# Tuning a helical minibinder against a Listeria integrase

The binder covered a largely helical surface, rich in aromatic side chains, on the N-terminal part of a putative phage-related integrase from Listeria. All structures and binding effects here were computed rather than measured, and may be mistaken.

Target sequence: MANIVKTETGWKYRVSYKEAGKYKVKSKSGFPTKKQALLAASEMEDKLHRGVDINAGEANFVETFKEWYTTFRKQKKSIENDKHYDYAIKFCEKYFVGLKINDVNRTTYQKAINEFAKTHAKETTRKRHVYVRTRHLIKTN

Starting binder, 67 residues: QTARESLRARRRFGRLMSRVLYEVLLEEGVSEETAADKASSAREFADELIKKFKEEHGLSDDDDDDQ

Binder helix 1 laid F13, L16, M17, V20 and V24 along a hydrophobic stretch that included target F61, F65, F91, Y109 and F116. Helix 2 set F45 against target W68 and paired K38 with target D82. Each mutant was compared with the reference, the best design up to that point, beginning with this one.

## F13M and E27D

Predicted affinity decreased sharply with F13M and E27D. Binder M13 reached the same target residues as phenylalanine, including F61, F65 and I101, but a flexible chain probably filled that space less well than a ring. The shorter D27 kept target F116 and lost A117, and the binder shifted. Neither substitution was kept.

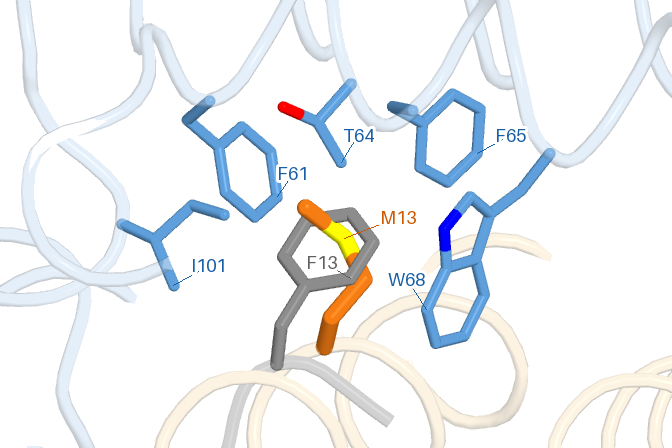
F13M beside target F61, T64, F65, W68 and I101, with the old side chain gray, the new one orange and target residues blue. The close-ups each come from a single predicted structure, whose polar contacts are dashed; only those that persist from model to model count as bonds in the text.

## R12F and F13R

The calculation strongly disfavored R12F with F13R. Binder R12 had hydrogen-bonded to target N102, and F13 had nestled among hydrophobic side chains. The mutant could not be placed reliably, so its contacts were unknown. Losing the hydrogen bond and pushing a charge into a nonpolar pocket were both plausible costs.

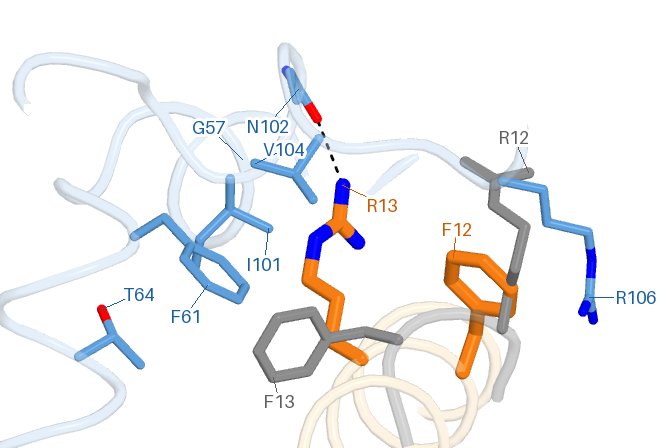
R12F and F13R near target F61, T64, I101, N102 and V104.

## S31T and K52R

S31T and K52R left predicted affinity essentially unchanged. Binder position 31, in the loop, made no stable contact either way, while R52 on helix 2 only grazed target Q75. These conservative changes at the margin were not retained.

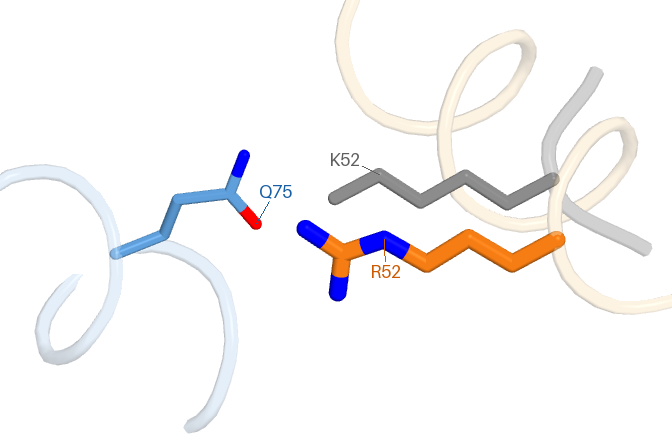
K52R beside target Q75.

## R10P and S31E

With R10P and S31E, predicted affinity decreased. Binder R10 had rested on target A56, a contact proline lost, and E31 merely brushed target R126. Proline lacks a backbone amide hydrogen and may have distorted helix 1, which would fit the binder's altered placement.

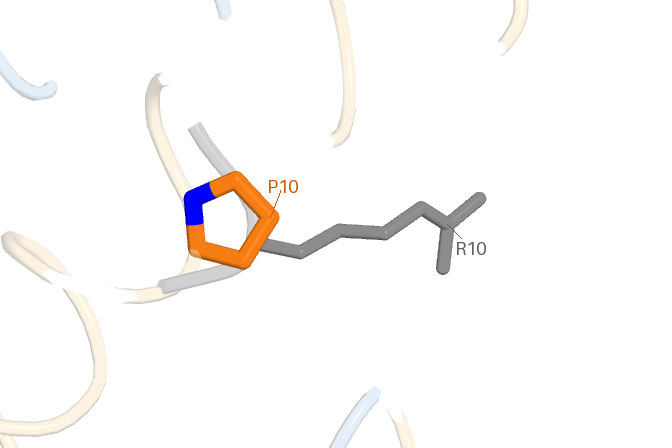
R10P, with the old binder overlaid on the new pose and no target residue near enough to draw.

## L25Y and L26Y

The mutant carrying L25Y and L26Y was disfavored. On binder helix 1, Y25 kept target H84, lost Y87 and hydrogen-bonded to Y69, while Y26 found a new partner in target V130. However, the binder moved, and its K38 stopped packing against target H84. Accommodating the large rings may have cost more than their contacts returned.

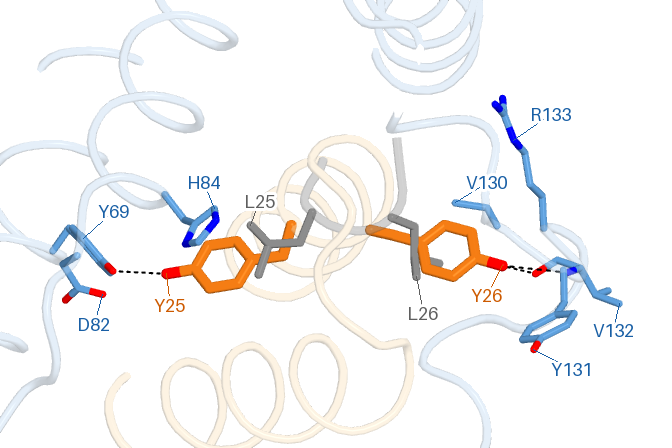
L25Y and L26Y among target Y69, D82, H84 and V130.

## E27L and F45H

Predicted affinity increased with E27L and F45H, and this mutant became the reference. Binder L27 lay against target F116 and A117 as glutamate had, but without bringing a charge to those nonpolar groups. Binder H45 stayed against target T71 and F72 and added hydrogen bonds to W68 and Q75, which a phenyl ring cannot form. Either substitution could have supplied the gain.

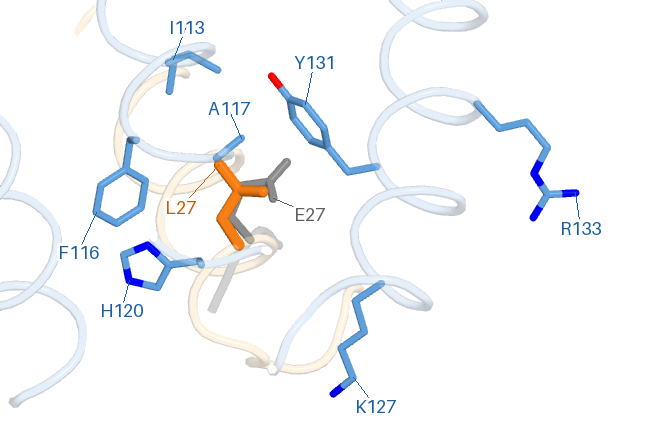
E27L near target I113, F116, A117, H120 and K127.

## L25N and D47N

The calculation favored L25N with D47N, and both were carried forward. Binder N25 gave up leucine's contact with target Y87 but stayed against H84 and hydrogen-bonded to its backbone. Binder position 47, on helix 2, had no lasting contact before or after. The new bond was the more visible explanation, although removing a negative charge might also have mattered.

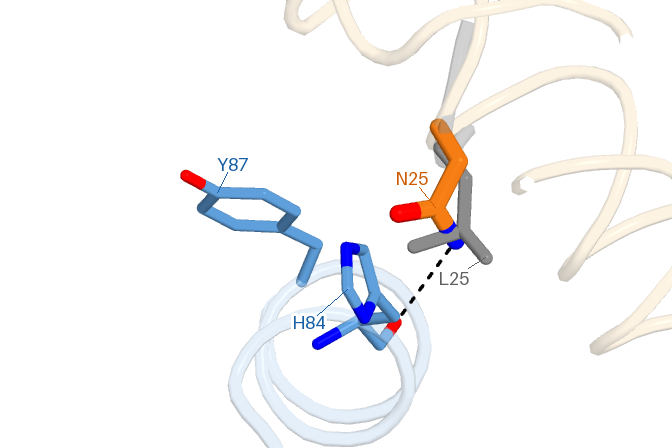
L25N beside target H84 and Y87.

## M17I and E23D

M17I with E23D made no appreciable difference to predicted affinity, so the reference stood. Binder I17 preserved methionine's packing against target F65 and W68. Further along helix 1, D23 kept the hydrogen bond to target Y109 and gained a salt bridge to R133, but no longer packed against Y109. These effects may have cancelled.

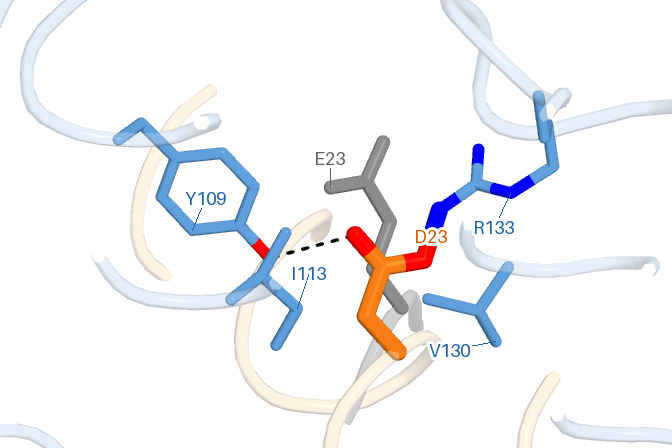
E23D near target Y109, I113, V130 and R133.

## M17I, L26R and D62E

The calculation was indifferent to M17I, L26R and D62E, and none was adopted. Binder I17 again met target F65 and W68. R26 lost leucine's faint touch on target T124, and position 62 in the binder's tail stayed out of contact. Together with the previous mutant, this suggested that isoleucine could stand in for methionine.

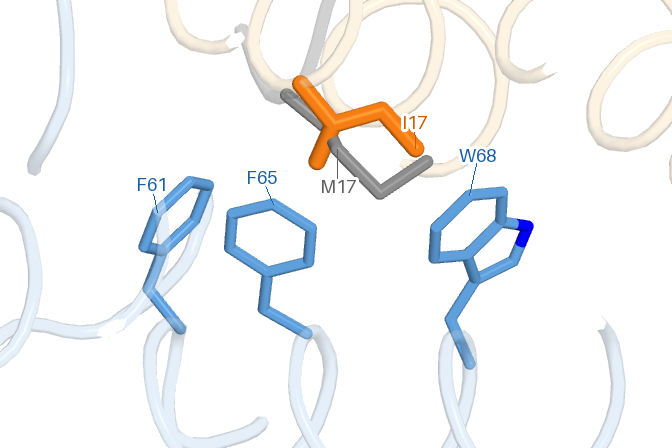
M17I beside target F61, F65 and W68.

## E28Y and T34I

Predicted affinity held roughly level with E28Y and T34I, leaving the reference in place. Binder Y28 retained target Y87 and F116 and added H120, while I34 on helix 2 leaned on target H84 as threonine had. The binder repositioned, and the extra packing brought no evident benefit.

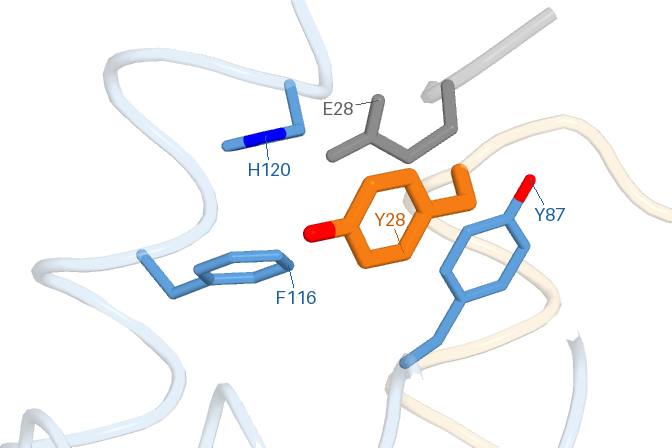
E28Y beside target Y87, F116 and H120.

## R11Q, R19G and A46S

Together, R11Q, R19G and A46S increased predicted affinity and gave a new reference. Binder R19 had packed against target Y109, whereas G19 hydrogen-bonded to it through the backbone. Binder position 11 remained out of contact, and S46 just reached target W68. Glycine usually destabilizes helices, but shedding a bulky, charged side chain may have eased the fit here. The contacts did not settle which substitution helped.

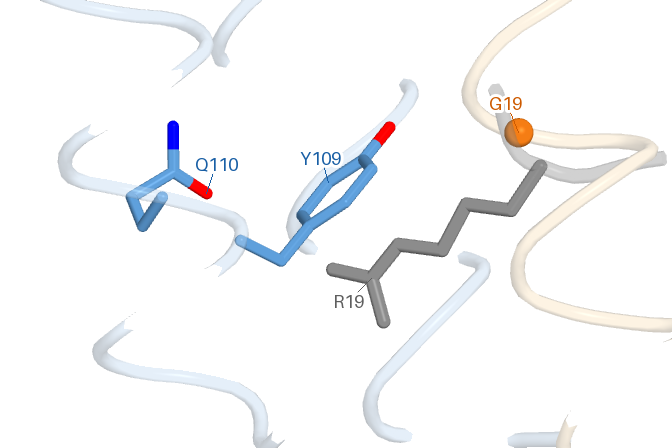
R19G near target Y109 and Q110.

## G19I and H45L

G19I and H45L decreased predicted affinity. Binder I19 packed against target Y109 and I138 but lost the backbone hydrogen bond. Binder L45 still touched target W68 and F72, without histidine's hydrogen bonds to W68 and Q75. Both substitutions exchanged polar interactions for nonpolar contact, apparently a poor trade overall.

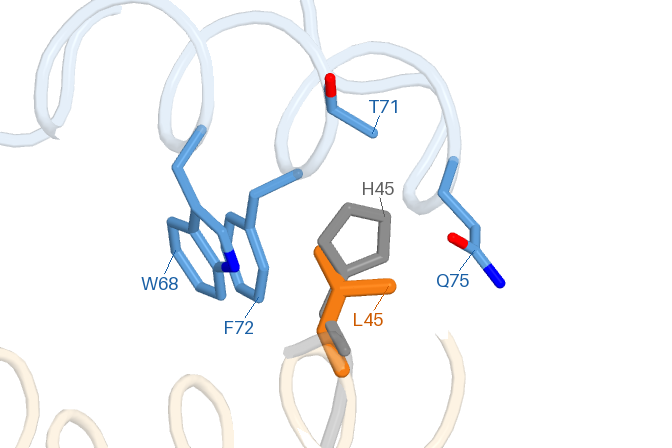
H45L beside target W68, T71, F72 and Q75.

## T2F and V24W

A large decrease in predicted affinity followed T2F and V24W. At the start of binder helix 1, F2 left target I54 for L48, H49 and V52. Binder V24 had sat among target Y87, F91 and F116; tryptophan lost Y87 and reached A88 and I113, perhaps crowding the site. The salt bridge from binder R10 to target D53 also disappeared.

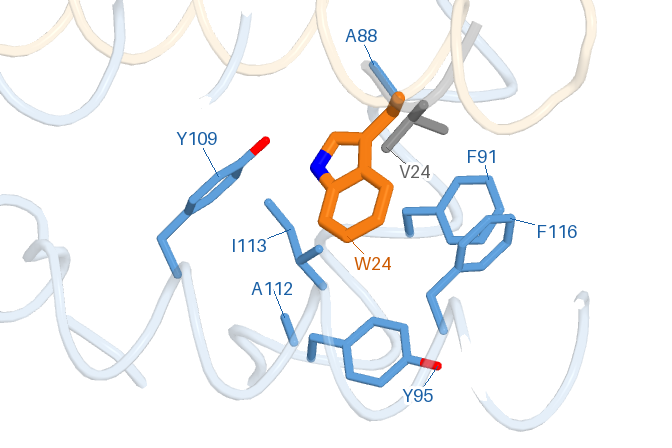
V24W among target A88, F91, I113 and F116.

## T2I and L21A

T2I with L21A was disfavored by the calculation. Binder I2 kept threonine's contact with target I54. In the middle of helix 1, L21 had packed against target F65, Y85 and A88, whereas alanine only skimmed Y85 and A88. That lost hydrophobic packing was the likelier cause.

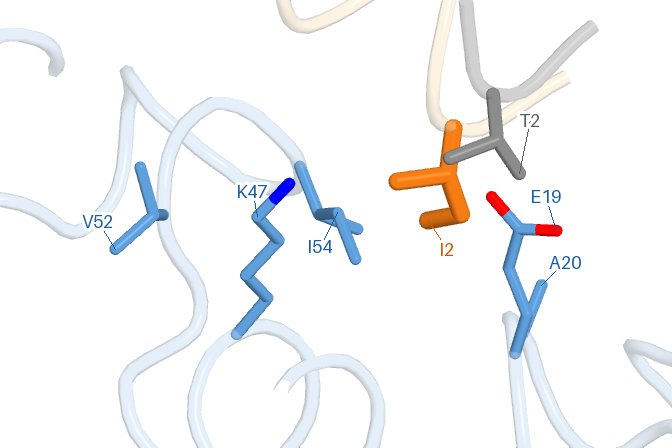
T2I near target K47, V52 and I54.

## F13A and N25L

F13A and N25L decreased predicted affinity steeply. Binder A13 retained target I101 but lost F61, T64 and F65, probably leaving the pocket underfilled. Binder L25 regained target Y87 at the expense of the hydrogen bond to H84. The binder also shifted, losing contacts with target D53 and I54.

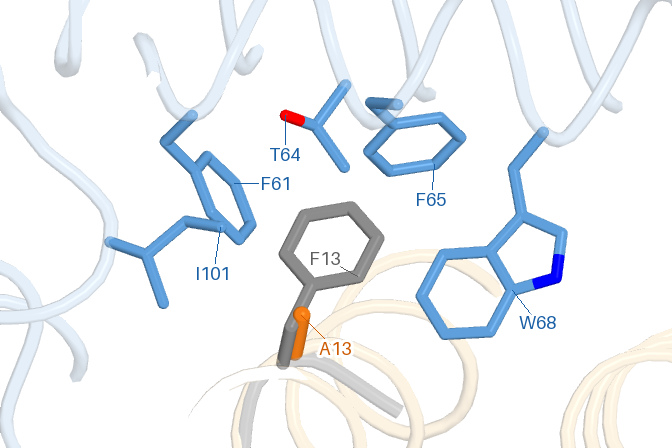
F13A beside target F61, T64, F65, W68 and I101.

## V24W and R43L

The pairing of V24W with R43L was heavily disfavored. Binder position 43, on helix 2, had no persistent contact in either form. W24 again traded target Y87 for A88, and binder L16 again lost target Y109. Similar results with different accompanying substitutions pointed to tryptophan being too bulky here.

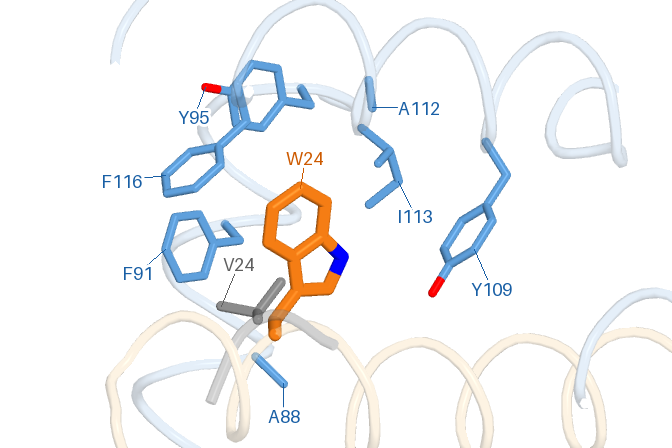
V24W surrounded by target A88, F91, Y95, Y109 and F116.

## The final design and what the target wants

The best design carried R11Q, R19G, L25N, E27L, F45H, A46S and D47N. Its predicted affinity was far higher than that of the starting binder, and its interface was modelled with confidence.

Final sequence: QTARESLRARQRFGRLMSGVLYEVNLLEGVSEETAADKASSAREHSNELIKKFKEEHGLSDDDDDDQ

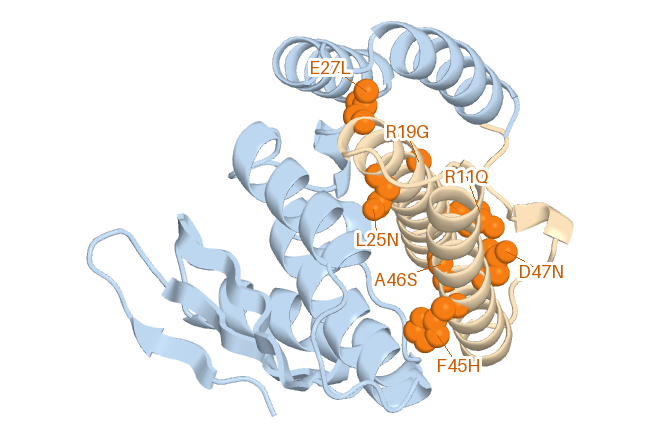
The final complex, with the target pale blue, the binder pale orange and side chains that differ from the start as orange spheres.

The predictions favored a closely fitted hydrophobic face on binder helix 1: an aromatic ring at 13, leucine-sized bulk at 21 and a compact side chain at 24. L16 and V20 completed that face but were never varied, and position 17 appeared to accept methionine or isoleucine.

Around this core, favored designs placed binder L27 against target F116 and A117 and formed hydrogen bonds from binder G19 to target Y109, binder N25 to the backbone of target H84, and binder H45 to target W68 and Q75. These residues arrived in combinations, so their individual contributions remained inferences.

With the same caveat, the calculations argued against replacing binder F13 with a small, flexible or charged residue, trimming L21, putting tryptophan at 24, placing tyrosines at both 25 and 26, introducing proline into helix 1, or trading the hydrogen bonds at 19, 25 and 45 for nonpolar contact.